The nanobody studied here covers a patch of the ribonuclease P protein component from an unclassified Treponema, where loops, strands and the end of a helix meet. Aromatic side chains and exposed backbone lie there among lysines and arginines.

Target sequence: MSFRFRKCERLKDKKEIQRLFKEGKKCSCEGAKLFFQGNHLSHNRVVFTCARNYGNAVQRNYSRRLSREAYRLMKHQLFSGYDIVVLIYPGKDEFQERLKQLQVLFKKAGLLRRTE

Starting nanobody: EVQLVESGGGLVQAGGSLRLSCAASGFTGEILVTTWYRQAPGKEREWVAAINNFGNIEYADSVKGRFTISRDNSKNTVYLQMNSLKPEDTAVYYCNVLYRAGPDPVDDYWGQGTQVTVSS

Numbering is sequential along each chain and follows no antibody scheme. The binder's CDR2 lies against target F79 and Y82, its framework W47 meets target R113 and R114, and its CDR3 reaches target K107 and K108 on the helix. All structures and binding changes are computed by a model, not measured. Each mutant is made from the parent, the best design so far, and compared with it.

## Mutant 1: F54->I

F54->I, in CDR2, is predicted to be deleterious. In the parent, the phenylalanine ring rests against K25, F36 and Y82 on the target's strands. The mutant cannot be placed with confidence, but a short, branched isoleucine probably covers this surface less well than a flat ring. F54 stays.

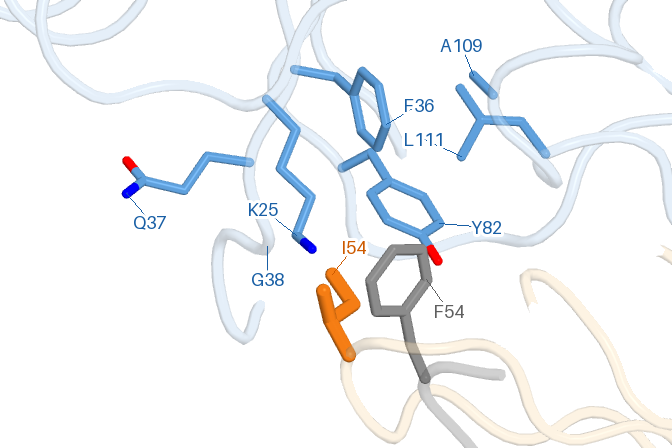
F54->I, with the old side chain in gray, the new one in orange and target residues, including K25, F36 and Y82, in blue. These views use one predicted model apiece and draw its polar contacts as dashes; some don't hold up in repeat predictions, and the text doesn't count them.

## Mutant 2: E58->R, L98->F, D108->S

Combining E58->R in CDR2 with L98->F and D108->S in CDR3 weakens predicted binding. Binder E58 lies against target F79 and R113, while L98 meets target K107, which D108 only grazes. An arginine at 58 might repel target R113, but the new arrangement is uncertain and no single mutation can be blamed.

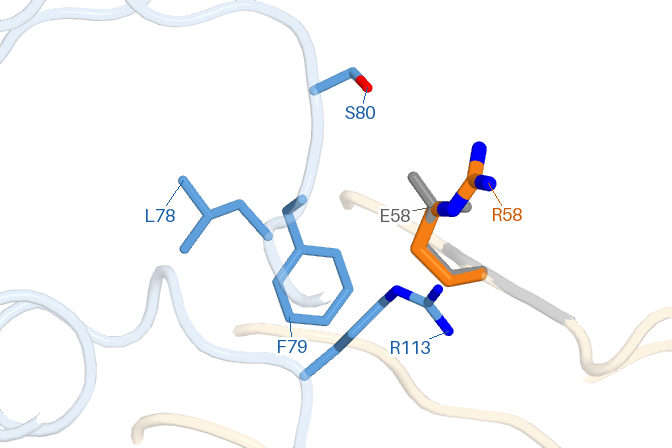
E58->R, overlaid on the parent's pose, near target F79, S80 and R113.

## Mutant 3: L32->F

The CDR1 mutant L32->F scores below the parent. The leucine makes only glancing contact with target K107, K108 and G110. A larger ring might crowd this edge or disturb CDR1, although there is no reliable mutant complex to show either effect.

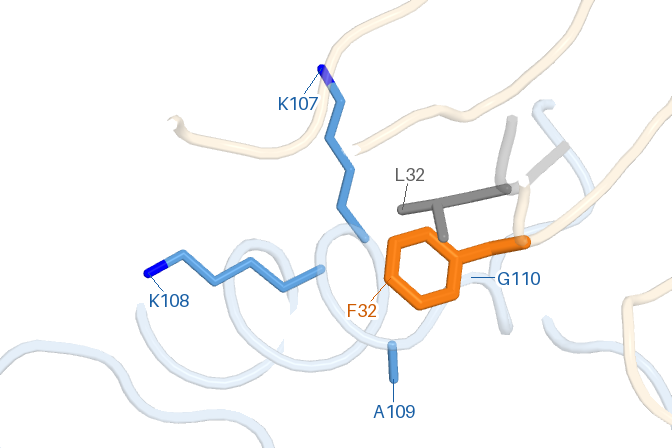
L32->F beside target K107, K108, A109 and G110.

## Mutant 4: N52->D

With N52->D in CDR2, the nanobody is expected to be a weaker binder. N52 rests on target F79 and hydrogen bonds to target Y82 and the backbone of G110. The mutant's contacts are uncertain. Aspartate has nearly the same shape but carries a charge and lacks the amide's hydrogen bond donor, which suggests that shape alone is insufficient here.

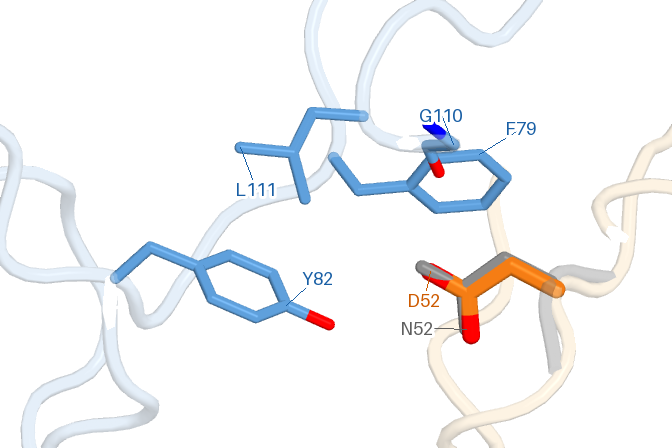
N52->D, overlaid on the parent's pose, among target F79, Y82 and G110.

## Mutant 5: I51->F

I51->F, in CDR2, is predicted to be neutral. Either side chain merely brushes target F79, so the added bulk seems to contribute little. Binder F54 gains contact with target L111, without a clear benefit, and the parent is retained.

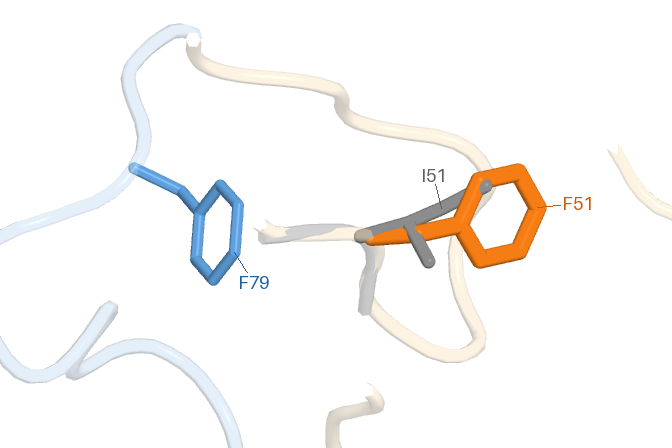
I51->F next to target F79.

## Mutant 6: L32->P

Predicted binding is weaker with L32->P in CDR1. The leucine's marginal contacts with target K107, K108 and G110 hardly explain this, and the mutant has no dependable placement. Proline restricts the backbone and removes its amide hydrogen, so it may alter the loop's shape.

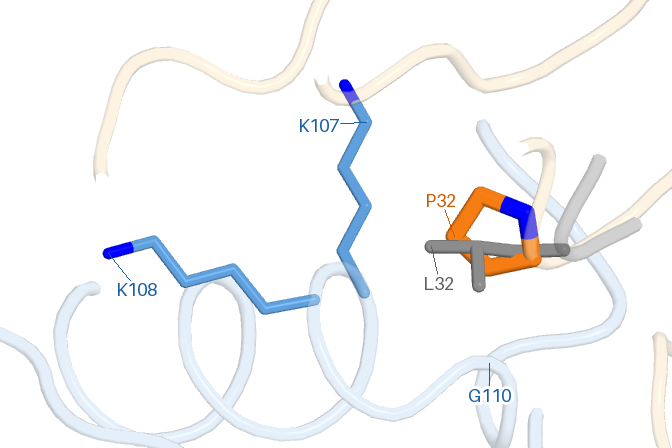
L32->P near target K107, K108 and G110.

## Mutant 7: N56->K

The CDR2 mutation N56->K is predicted to be beneficial. Asparagine lies against target F79 and Y82 and hydrogen bonds to Y82 and the backbone of S80. Lysine loses those bonds but keeps the packing, for which its long hydrocarbon stem is suitable. The contacts do not explain the gain, though they suggest that these bonds are dispensable. This mutant becomes the parent.

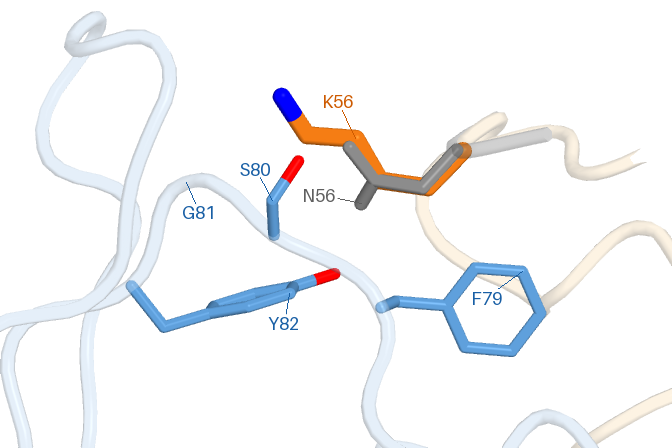
N56->K beside target F79, S80 and Y82.

## Mutant 8: I57->V, R100->E, V106->W

Together, I57->V in CDR2 and R100->E and V106->W in CDR3 score far below the parent. Binder I57 scarcely reaches target F79, whereas R100 hydrogen bonds to the backbone of target K108 and V106 packs against that lysine. The mutant's binding geometry is unresolved. A lost bond or crowding by tryptophan could each disrupt the contact with the helix.

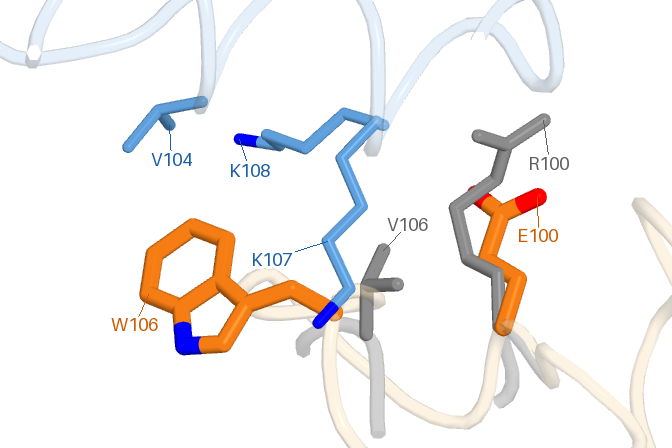
V106->W and R100->E near target V104, K107 and K108.

## Mutant 9: V33->A

The nanobody carrying V33->A in CDR1 is predicted to bind much more weakly. Valine sits against target F79 and G110. No trustworthy complex emerges for alanine, but removing two methyl groups probably leaves a gap in this nonpolar contact. Even a small side chain can evidently matter greatly.

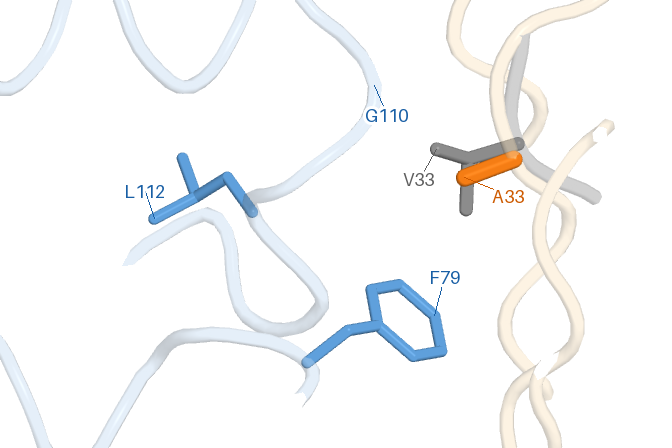
V33->A among target F79, G110 and L112.

## Mutant 10: L32->R, K56->R, D108->E

L32->R, K56->R and D108->E, one in each CDR, are predicted to be strongly deleterious as a set. In this parent, L32 contacts target K108, K56 lies on target F79 and Y82, and D108 skims target K107. Arginine at 32 would bring positive charge near the target's lysines, but with the complex uncertain and the mutations combined, repulsion is only a possibility.

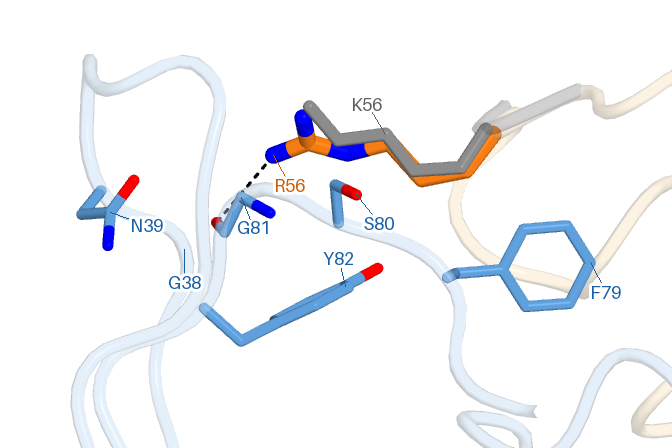
K56->R near target N39, F79, S80 and Y82.

## Mutant 11: F54->Y

With F54->Y in CDR2, the nanobody is predicted to bind more tightly. Tyrosine keeps the ring's contact with target K25 and F36, loses that with Y82, and adds a hydrogen bond to the backbone of target A109. The likely advantage is that its hydroxyl reaches a polar partner while the ring still covers the strands. Y54 joins K56 in the new parent.

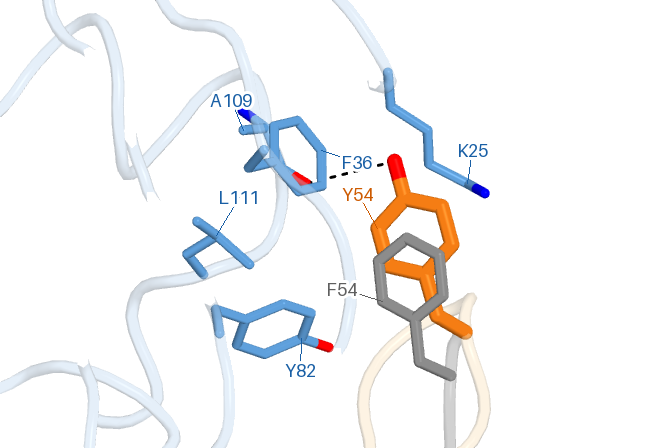
F54->Y among target K25, F36, Y82 and A109.

## Mutant 12: N52->R

N52->R, in CDR2, makes predicted binding much weaker. The compact asparagine fits against target F79 while bonding to target Y82 and the G110 backbone. Arginine cannot be positioned reliably and is probably too long for this space. Taken with N52->D, this points to a need for a small, neutral amide.

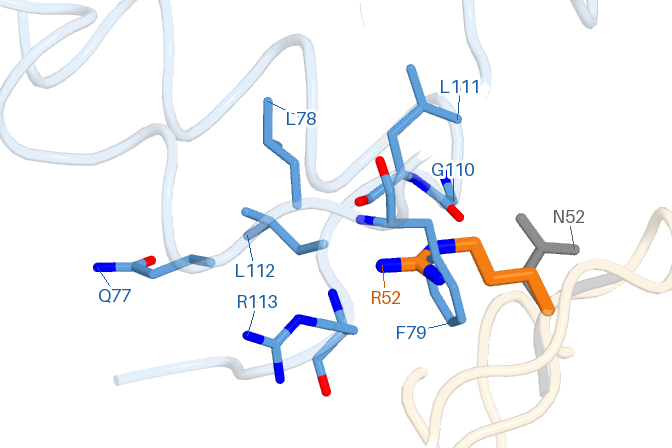
N52->R, overlaid on the parent's pose, near target F79, G110 and L111.

## Mutant 13: Y54->L

The CDR2 mutant Y54->L scores far below the parent. Leucine touches target K25 and Y82 but loses target F36 and the hydrogen bond to the A109 backbone. A new salt bridge between binder E58 and target R113 does not compensate. As with isoleucine, a hydrophobic side chain appears to be a poor substitute for an aromatic ring.

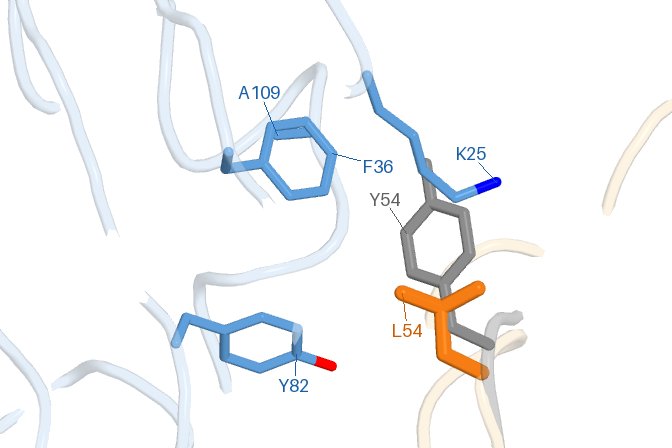
Y54->L beside target K25, F36, Y82 and A109.

## Mutant 14: E58->S

E58->S, in CDR2, is expected to give a weaker binder. In this parent, glutamate lies along target F79 and R113 and hydrogen bonds to the side chain and backbone of target S80. Serine keeps the packing but bonds to target R113 instead, and binder V106 loses contact with target K108. Either loss could contribute, and E58 stays.

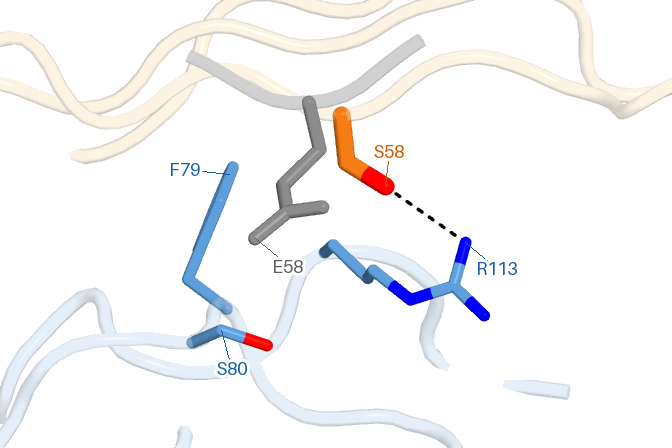
E58->S near target F79, S80 and R113.

## Mutant 15: I51->Y, Y54->V, V106->W

Predicted binding is far weaker when I51->Y and Y54->V in CDR2 accompany V106->W in CDR3. Binder I51 hardly meets the target, while V106 rests on target K107 and K108. The new contacts are unknown, but valine at 54 can supply neither the ring against target F36 nor the hydroxyl for target A109. That fits the earlier results at 54, although the other mutations may share the cost.

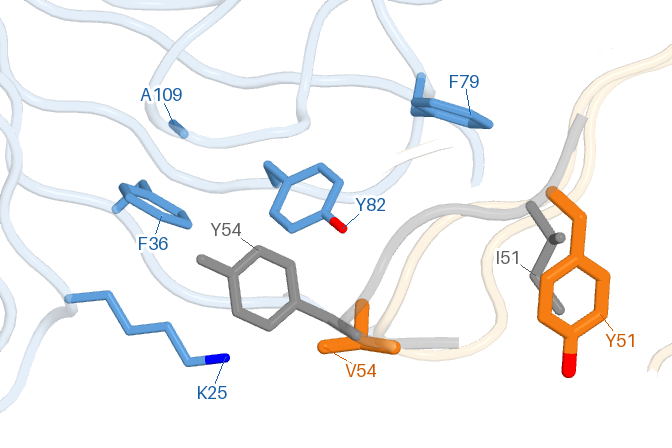
Y54->V and I51->Y with target K25, F36, F79 and A109.

## Mutant 16: T35->A, K56->E, L98->E

The combination of T35->A, K56->E and L98->E, spanning the three CDRs, is predicted to be strongly deleterious. T35 lightly touches target R113, K56 covers target F79 and Y82, and L98 leans on target K107. The mutant has no confident fit. Glutamates might seem suited to a basic target, but here they replace side chains that provide packing, and burying their charges may be costly.

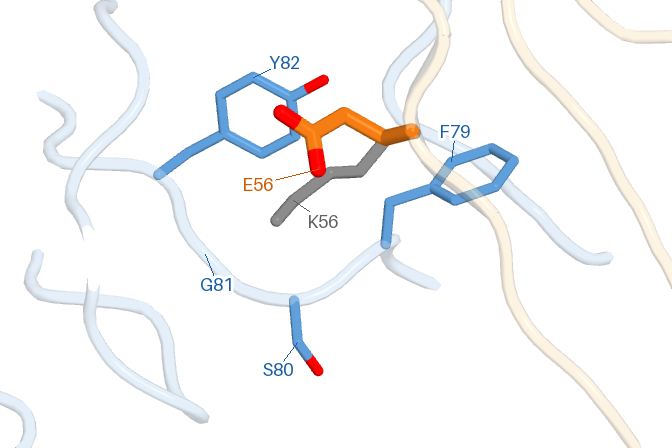
K56->E, overlaid on the parent's pose, beside target F79, S80 and Y82.

## Mutant 17: N52->Y, R100->E, V106->W

With N52->Y in CDR2 plus R100->E and V106->W in CDR3, the nanobody is expected to be a much weaker binder. These mutations put at risk the hydrogen bonds to target Y82 and the G110 and K108 backbones, along with packing on the helix. No reliable complex shows what survives. V106->W has now appeared in three large losses and R100->E in two, but neither has been tested alone.

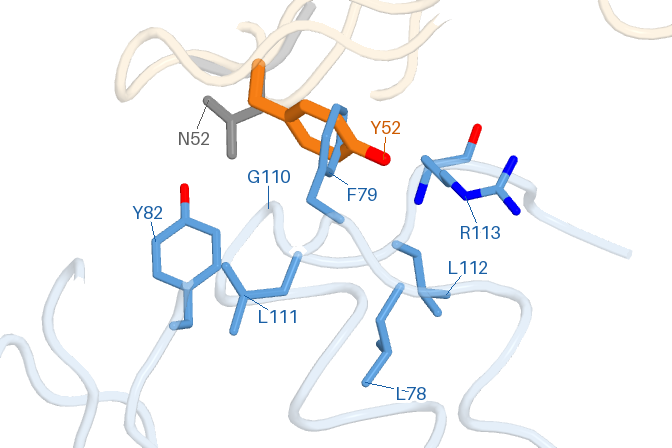
N52->Y, overlaid on the parent's pose, among target F79, Y82 and G110.

## Mutant 18: K56->S, E58->Q, P105->D

The mutant with K56->S and E58->Q in CDR2 and P105->D in CDR3 scores above the parent. Serine keeps the contact with target F79 and Y82 and adds a hydrogen bond to Y82. Glutamine retains target R113 but loses F79 and the bonds to S80. Neither residue at 105 has a steady target contact, and binder V106 loses target K108. The serine's bond is a plausible source of the gain, though its effect is not isolated. All three mutations pass to the new parent.

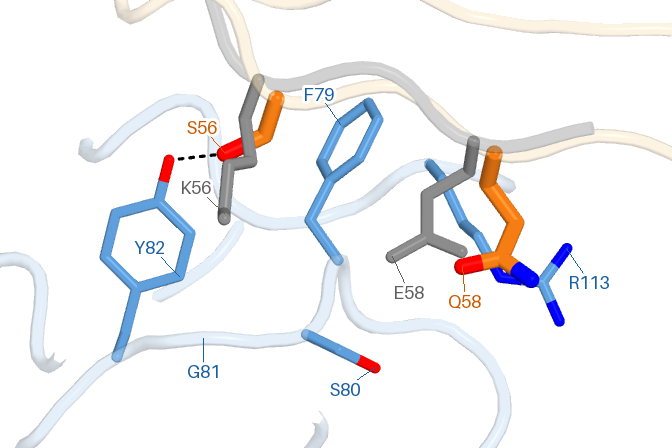
K56->S and E58->Q near target F79, S80, Y82 and R113.

## Mutant 19: N53->R, Q58->E, D105->P

N53->R in CDR2, with the reversions Q58->E and D105->P, gives stronger predicted binding. Glutamate keeps target R113 and recovers target F79 and the bond to the S80 backbone, while binder V106 again meets target K108. Positions 53 and 105 have no persistent target contact before or after. The restored contacts may explain the gain, and the contribution of R53 is unknown. This mutant replaces the parent.

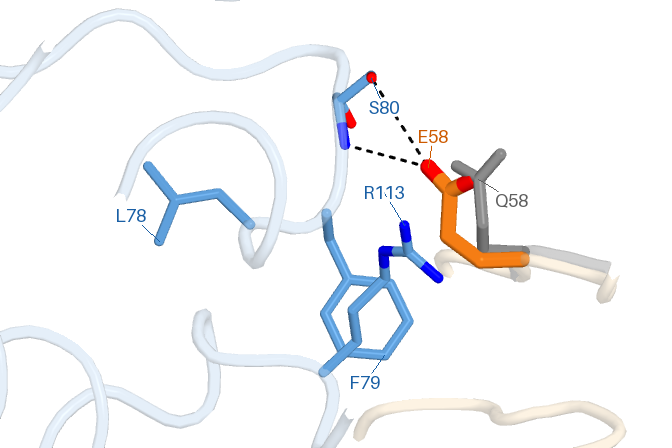
Q58->E beside target F79, S80 and R113.

## The resulting design

Mutant 19 is the best design overall. It differs from the start by N53->R, F54->Y and N56->S, has a confidently modelled interface, and is predicted to bind far more tightly.

Final nanobody: EVQLVESGGGLVQAGGSLRLSCAASGFTGEILVTTWYRQAPGKEREWVAAINRYGSIEYADSVKGRFTISRDNSKNTVYLQMNSLKPEDTAVYYCNVLYRAGPDPVDDYWGQGTQVTVSS

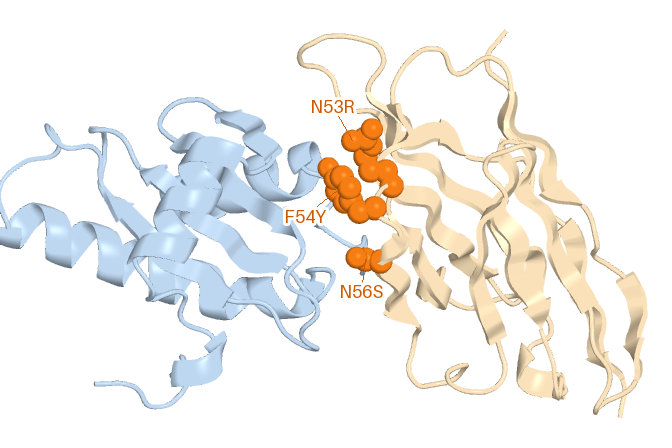
The whole final complex, with the target in pale blue, the binder in pale orange and the side chains that differ from the start as orange spheres.

The predictions favor a binder that fits closely around target F79 and Y82 and hydrogen bonds to the nearby backbone. Binder V33 and A50 supply compact nonpolar packing, and N52 supplies a neutral amide for target Y82 and G110. Position 54 favors an aromatic ring, with tyrosine the best tried because, apparently, it also bonds to target A109. Position 56 accommodates lysine or serine, both of which keep contact with the target's rings. At 58, glutamate reaches target S80 and is preferred to serine.

Around this center, the favored design keeps binder W47 against target R113 and R114, and binder L32, L98 and V106 against the lysines of the helix. Binder R100 bonds to the backbone of target K108, and binder D104 forms a salt bridge with its side chain.

The predictions disfavor shrinking V33, putting a charged residue at 52, replacing the ring at 54 with an aliphatic side chain, and placing phenylalanine or proline at 32. Tryptophan at 106 and glutamate at 56, 98 or 100 also warrant caution, although that evidence comes only from combined mutations.